# Mutating a nanobody against a bacterial ester cyclase

The target is a bacterial ester cyclase.

Target sequence: MDHAATVRRLYDLLSAGDVDRFGELLADDFVEHEETPGLAPTKEGVKAFFRMYLAAFPDLRMEPEDVLVSGDKAVARVRATGTHQGEFMGIPATGRSVDVQLIDIFRFGDGLVREHWGVIDALAMMQQLGVVPEGPPA

Starting nanobody (VHH), numbered sequentially along the chain: QVKLEESGGGLVQAGGSLRLSCAASGRTFRILLMGWFRQTPGKERELVAAIMIDNGYTHYADSVKGRFTISRDNAKSTVYLQMNSLKPEDTAVYYCAANLRHSAVSYWGPGTQVTVSS

The two are predicted to dock like this:
């Protein structure tokens, strides 16, 4: 399976809520570079993160809009959507929907993902959830 | 990464005032916004106030508008919550929170108790 196909399968599995099969695409020595407080930067930490994410956004969908491969790395531009129906990172359910862009970078080895870096449009997300002001005060 | 520590909580009579502080340390240049949540036992945390670090734009819960003011001191990486005209229903643990520019993750302080006696 080429790297682009593996990347698309990662997002398909997360959108299906199948965190266990998602985890099978990660190496046992996988390193997460995007730190989450309270979670180890490991395969099990990322699985725990996505279990929390799916509990908060049961209709989570992650759709790669572009996937670029160069050597042992792949870059995905991803649209993430969902409805905030449970507590997430300490923020109680708002009932509001999110529709945000993110960029993920994966490094592969022996057909498995070994490292991940990522960024998300955090301002858009917080505005959509109603946690941050959308414009200047009058 | 980022660490938050609240101070300034305590016991106060109804109608009184308190000022909470939240000092951020670590990689504070990554902070997009900071805010205050509060929680009473058995209830979910609720947003009280938030402030955008770069431009100072603020947001308040309806229940505190006109009574509470959030402010920042970027040189000290600190935000403040001035709480005036306090009511017994403001009694809660107040948590400082921060969100980073490029992450969905929130950082939280350990909380500070505010008790408003009638």

Every gain, loss and neutral result below, like every structure, comes from computation rather than measurement.

## 1. Y57E

Tyr57, in the binder's CDR2, lies against the target's loop residues Gly135, Pro136 and Pro137. Replacing it with glutamate leaves predicted binding about the same, and the starting design remains the incumbent. Glu57 makes no stable contact with the target, which suggests that the tyrosine's packing contributes little.

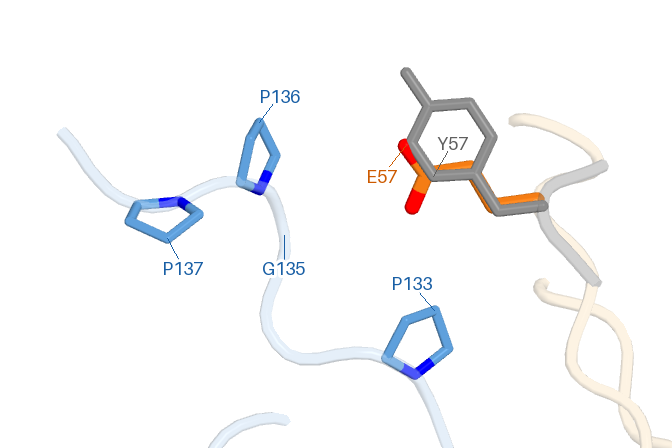
Y57E near target Pro133, Gly135, Pro136 and Pro137, with the old side chain in gray, the new one in orange and target residues in blue. Here and below, any dashes link polar atoms that lie close in one sampled model; the text goes by what most predictions agree on, which may be fewer bonds.

## 2. N99E, S103T and V105Y

All three mutations fall in CDR3. Asn99 rests on target Met126, Ser103 grazes Ile120 and Ala122, and Val105 sits against Thr36, Pro37 and Met89. The variant is a far poorer predicted binder and is dropped.

Glu99 still meets target Met126, Thr103 hydrogen-bonds to Glu34, and Tyr105 extends the valine's contacts to Glu34, Glu35, Leu39 and Phe49. Binder Arg30 and Tyr107 also gain polar contacts with target Glu35. A charge beside a methionine, or crowding by the large ring, may outweigh these additions, but the effects cannot be separated.

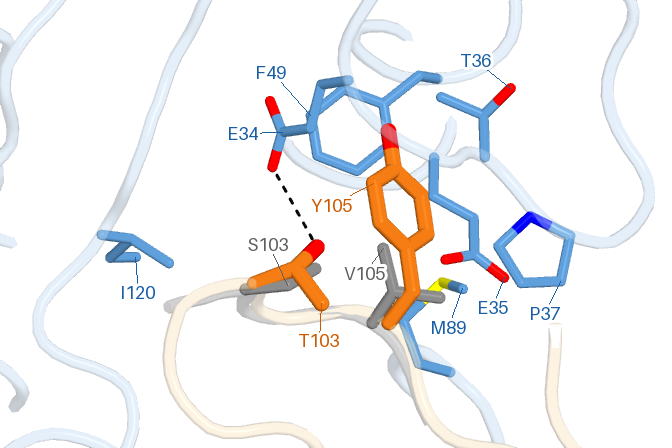
V105Y and S103T with target Glu34 to Pro37, Phe49, Met89 and Ile120.

## 3. M52F, Y57G and S106L

In CDR2, Met52 contacts target Leu123, Val132 and Pro133, while Tyr57 covers Gly135 to Pro137. Ser106 in CDR3 only brushes target Pro37, Met89 and Ile91. Together the mutations give a predicted loss, so the incumbent stands.

Phe52 adds target Pro137 and Leu106 settles on Ile91, but Gly57 gives up the tyrosine's packing and binder Arg45 leaves target Pro92. No single mutation can be blamed.

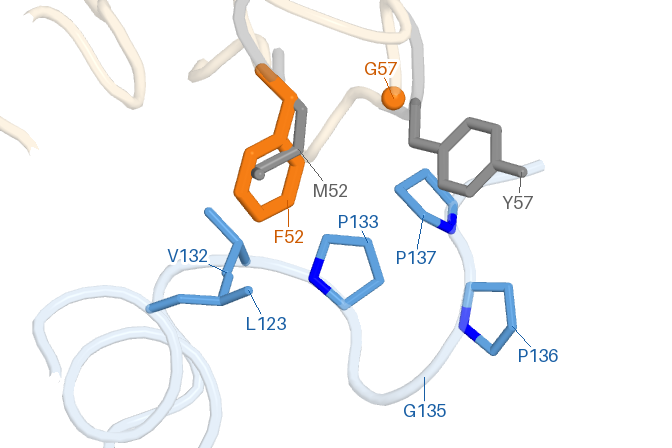
M52F and Y57G with target Leu123, Val132, Pro133 and Gly135 to Pro137.

## 4. A50T

Ala50, in CDR2, only just reaches target Val131. The threonine variant outperforms the starting design in silico and becomes the incumbent.

Thr50 both packs against target Val131 and hydrogen-bonds to its backbone. Threonine probably suits this spot because one compact side chain offers a methyl group to the valine and a hydroxyl to the main chain.

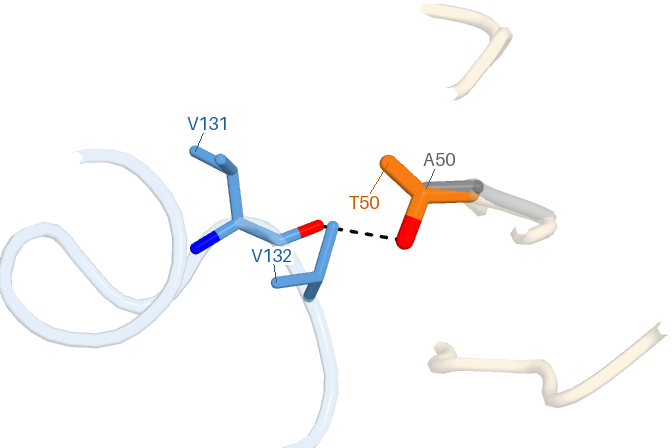
A50T beside target Val131 and Val132.

## 5. L33W, H59W and A104M

This variant changes one residue in each CDR. Leu33 touches target Met126 and Val132, His59 skims Gly130, Val131 and Pro133, and Ala104 lies against Phe88 and Met125. The result is a predicted gain, and all three mutations join Thr50 in the incumbent.

Met104 reaches a hydrophobic cluster formed by target Phe49, Tyr53, Phe88, Ile120 and Met125. Trp33 adds target Val131, whereas Trp59 stays as marginal as the histidine. In the binder's framework, Phe37, Leu47 and Trp108 pick up target Pro92, Val131 and Ile91, respectively, although Gln1 loses a hydrogen bond to Glu35. Fuller nonpolar packing at 33 and 104 is a plausible explanation, but this variant isolates neither.

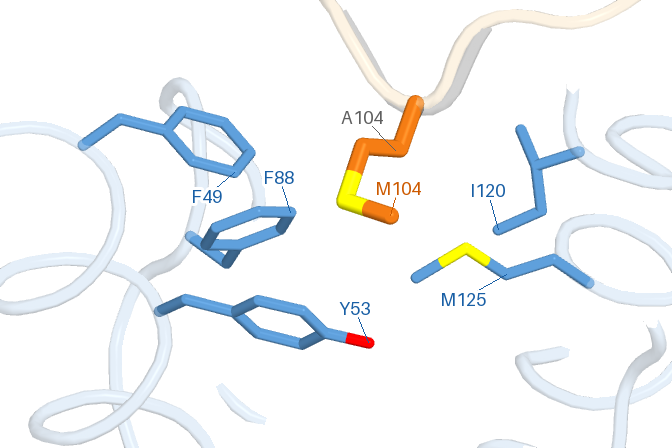
A104M among target Phe49, Tyr53, Phe88, Ile120 and Met125.

## 6. S103G

Ser103 of CDR3 makes only glancing contact with target Ile120 and Ala122. Glycine here is predicted to diminish binding sharply and is not kept.

Gly103 is similarly peripheral, yet binder Trp33 and Thr50 lose their packing against target Val131, and Phe37 leaves Pro92. A new salt bridge from binder Arg27 to target Glu35 does not compensate. The local contacts do not explain the loss; glycine's flexibility may unsettle CDR3 and shift how the nanobody sits.

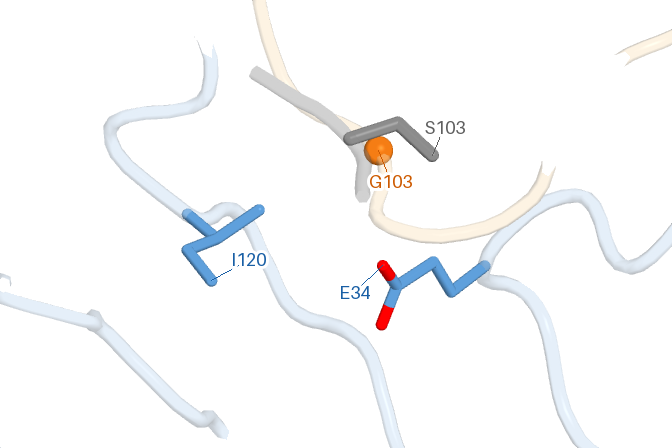
S103G near target Glu34 and Ile120.

## 7. T50A

This mutation returns position 50 to alanine, removing the threonine that packs against target Val131 and bonds to its backbone. The variant underperforms in silico, so Thr50 stays.

Ala50 has no lasting target contact, and gains elsewhere, including binder Tyr57 and Trp59 on target Pro133, come with lost packing at Pro92, Val132 and Gly135. Threonine is thus preferred to alanine in two backgrounds, probably for its hold on Val131.

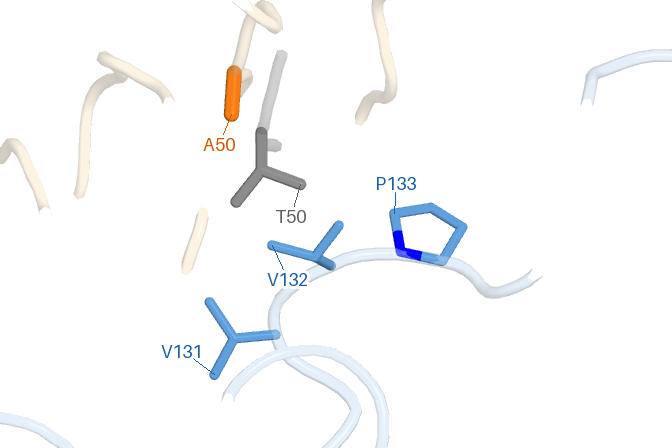
T50A with target Val131, Val132 and Pro133.

## 8. V105L

In the incumbent, CDR3's Val105 rests on target Thr36 and Pro37. Leucine, one carbon larger, brings a large predicted loss and is discarded.

Leu105 keeps both contacts and adds target Phe49 and Met89, while binder Arg30 and Tyr107 engage Glu35. However, binder Phe37, Thr50 and Trp108 lose their packing against target Pro92, Val131 and Ile91. As may be true of the tyrosine in variant 2, extra bulk here seems to change the binder's seating at a net cost.

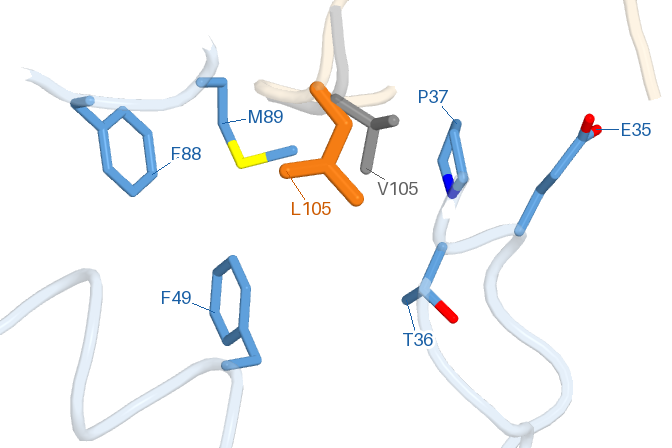
V105L with target Glu35 to Pro37, Phe49, Phe88 and Met89.

## 9. S103G, M104A and S106L

Within CDR3, Ser103 lightly touches target Ile120 and Ala122, Met104 occupies the hydrophobic cluster, and Ser106 now lies against Met89. The triple variant underperforms badly in silico, leaving the incumbent in place.

Ala104 retains only Ile120 of the target's cluster, Leu106 contacts Ile91 in place of Met89, and Gly103 remains marginal. Vacating the cluster is probably unfavorable, but S103G alone already gives a large loss, so the cost of the other two mutations is unknown.

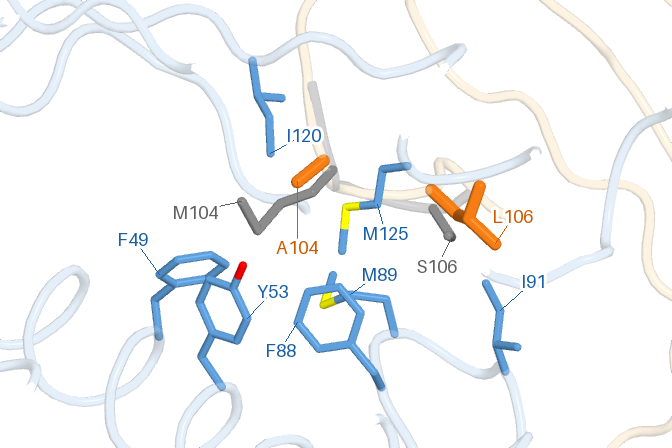
M104A and S106L with target Phe49, Tyr53, Phe88, Met89, Ile91, Ile120 and Met125.

## 10. W59D

Trp59 of CDR2 brushes target Gly130, Val131 and Pro133. With aspartate in its place, predicted binding is essentially unchanged, and the incumbent keeps its tryptophan.

Asp59 still grazes target Gly130 and Pro133. Tolerance of so different a side chain suggests that position 59 lies at the rim and that H59W contributes little to variant 5.

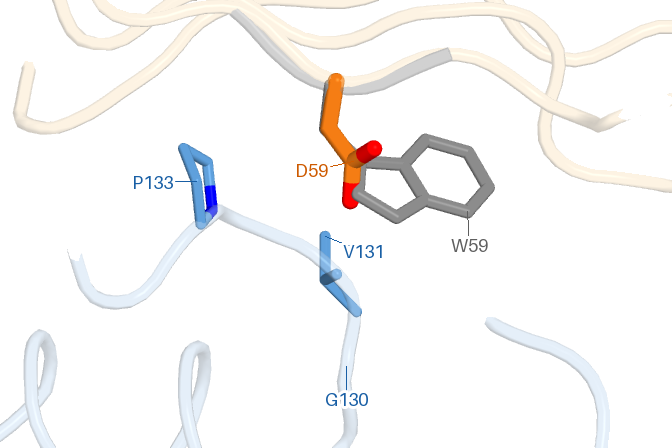
W59D near target Gly130, Val131 and Pro133.

## 11. Y57Q

Binder Tyr57, still lying along target Gly135 to Pro137, becomes glutamine. The mutation is neutral in silico and is not carried forward.

Gln57 contacts target Pro133 instead. Together with Y57E, this implies that an aromatic ring against the end of the target chain is dispensable.

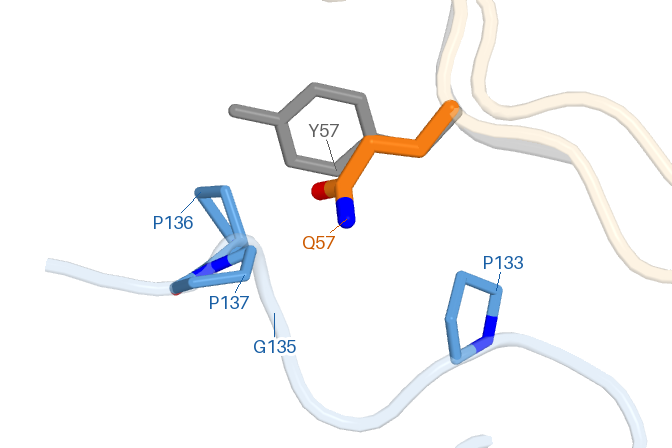
Y57Q with target Pro133, Gly135, Pro136 and Pro137.

## 12. T50M

Methionine replaces binder Thr50, the packing and hydrogen-bonding partner of target Val131. This makes a much poorer predicted binder, and threonine is retained.

Met50 lies against target Val132 and has no hydroxyl for the backbone bond. Binder Trp33 and Leu47 also lose Val131, and binder Glu44 comes close to the like-charged target Glu87. With alanine apparently too small and methionine too long, the site seems to need a compact side chain that can hydrogen-bond.

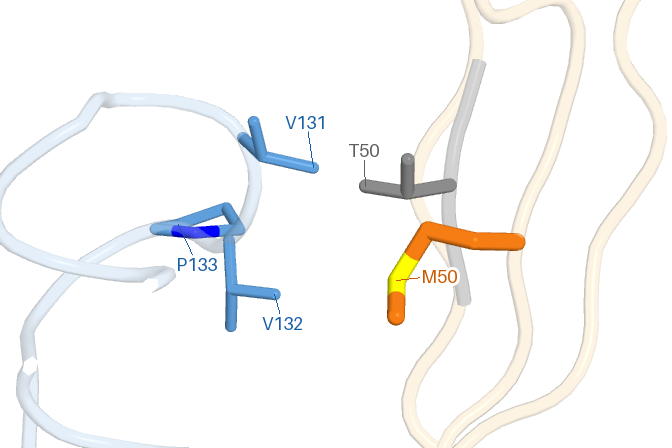
T50M beside target Val131, Val132 and Pro133.

## 13. L32F

Leu32, in CDR1, sits on the target's helical residues Ala122 and Leu123. Phenylalanine is predicted to diminish binding, so leucine remains.

Phe32 keeps both contacts and adds target Met126, so the contacts alone do not account for the result. A rigid ring may simply fit this helix surface less well than leucine.

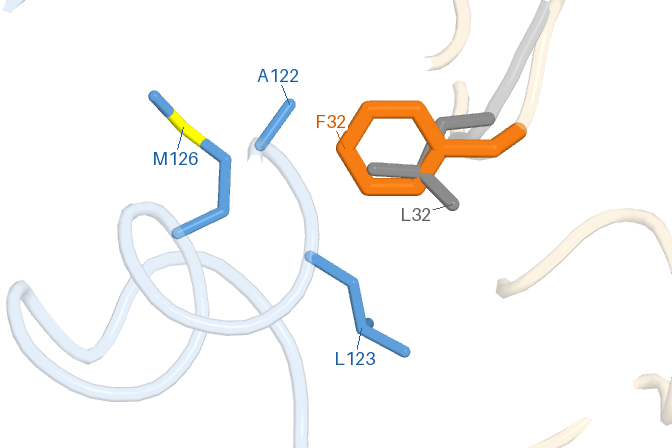
L32F against target Ala122, Leu123 and Met126.

## 14. S106K

Ser106, the CDR3 residue resting on target Met89, is changed to lysine. A large predicted loss follows, and the incumbent is unchanged.

The variant cannot be placed on the target reliably, so its contacts are unknown. One possibility is that a long, charged side chain is hard to accommodate beside the target's nonpolar Met89 and Ile91.

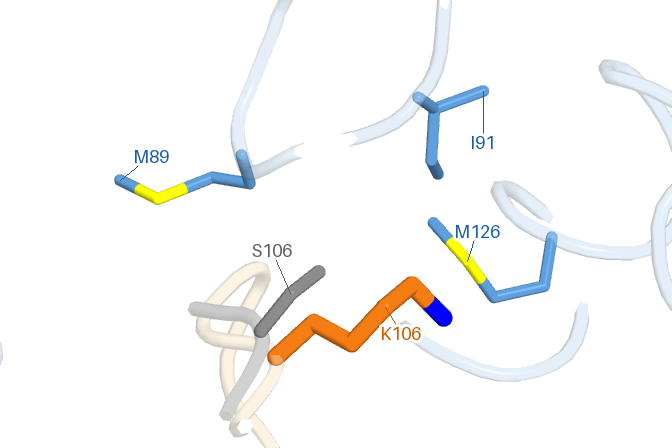
S106K with target Met89, Ile91 and Met126.

## 15. M52F, W59H and R101D

In CDR2, Met52 contacts target Leu123 and Val132, and Trp59 skims Gly130, Val131 and Pro133. Arg101 of CDR3 just reaches target Ala122. The combination underperforms by a wide margin in silico and is set aside.

Phe52 and His59 both gain packing against target Pro133, Asp101 stays marginal, and binder Asn99 loses target Met126. Since position 59 tolerates aspartate, the ring at 52 or the charge reversal at 101 is the likelier cause, though neither is tested alone.

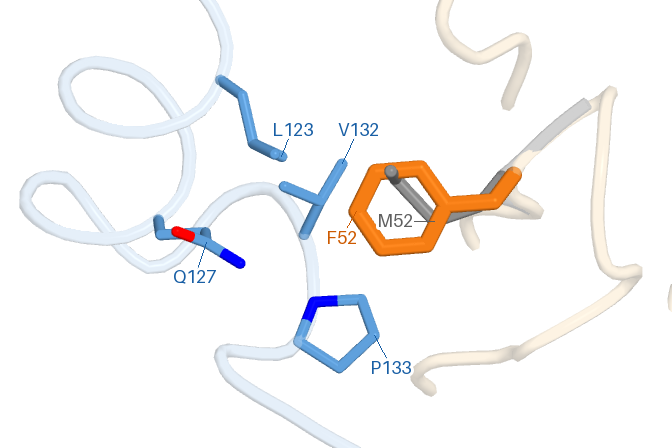
M52F with target Leu123, Gln127, Val132 and Pro133.

## 16. Y107R

Tyr107, in CDR3, lies against target Pro37. Arginine is predicted to diminish binding greatly and is not adopted.

Arg107 still touches Pro37, but binder Val105 loses that proline, and Phe37 and Thr50 lose their packing against target Pro92 and Val131. Aromatic rings stack well on proline, so the tyrosine may help seat this edge of the interface.

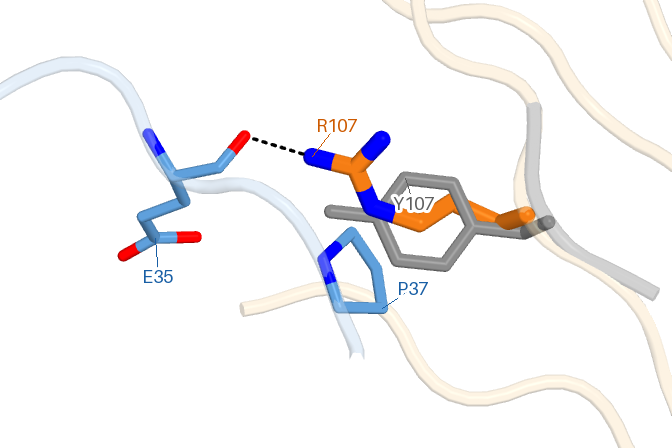
Y107R near target Glu35 and Pro37.

## The best design

The best design is variant 5, which carries L33W, A50T, H59W and A104M. It is a far better predicted binder than the start, and its interface is modelled with confidence.

Final sequence: QVKLEESGGGLVQAGGSLRLSCAASGRTFRILWMGWFRQTPGKERELVATIMIDNGYTWYADSVKGRFTISRDNAKSTVYLQMNSLKPEDTAVYYCAANLRHSMVSYWGPGTQVTVSS

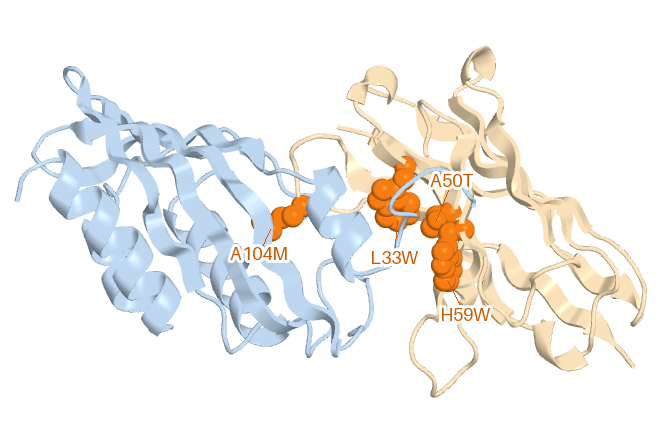
The whole final complex, with the target in pale blue, the binder in pale orange and the side chains that differ from the start as orange spheres.

## What this target wants from a binder

The predictions favor a largely nonpolar interface secured by hydrogen bonds to the target's backbone. The clearest preference is for threonine at binder position 50, small and able to bond to target Val131. Trp33, against target Met126, Val131 and Val132, and the long, flexible Met104, in the cluster around Phe49, Tyr53 and Phe88, are favored as part of a joint change.

The predictions also favor keeping the binder's Leu32 on the target helix, the compact Val105 and aromatic Tyr107 on Pro37, and serine at 103 and 106. Binder His102 and Trp108 bond to the backbone of target Ile120 and Met89, but neither is varied. Binder positions 57 and 59 accept polar or acidic residues with little predicted effect.

The changes to avoid are glycine at 103, alanine at 50, added bulk at 32, 50 or 105, and lysine at 106 or arginine at 107. Phenylalanine at 52 is suspect, though it appears only in combinations. New local contacts are a poor guide by themselves, since several variants add them and still lose in silico, often while giving up packing around target Pro92 or Val131.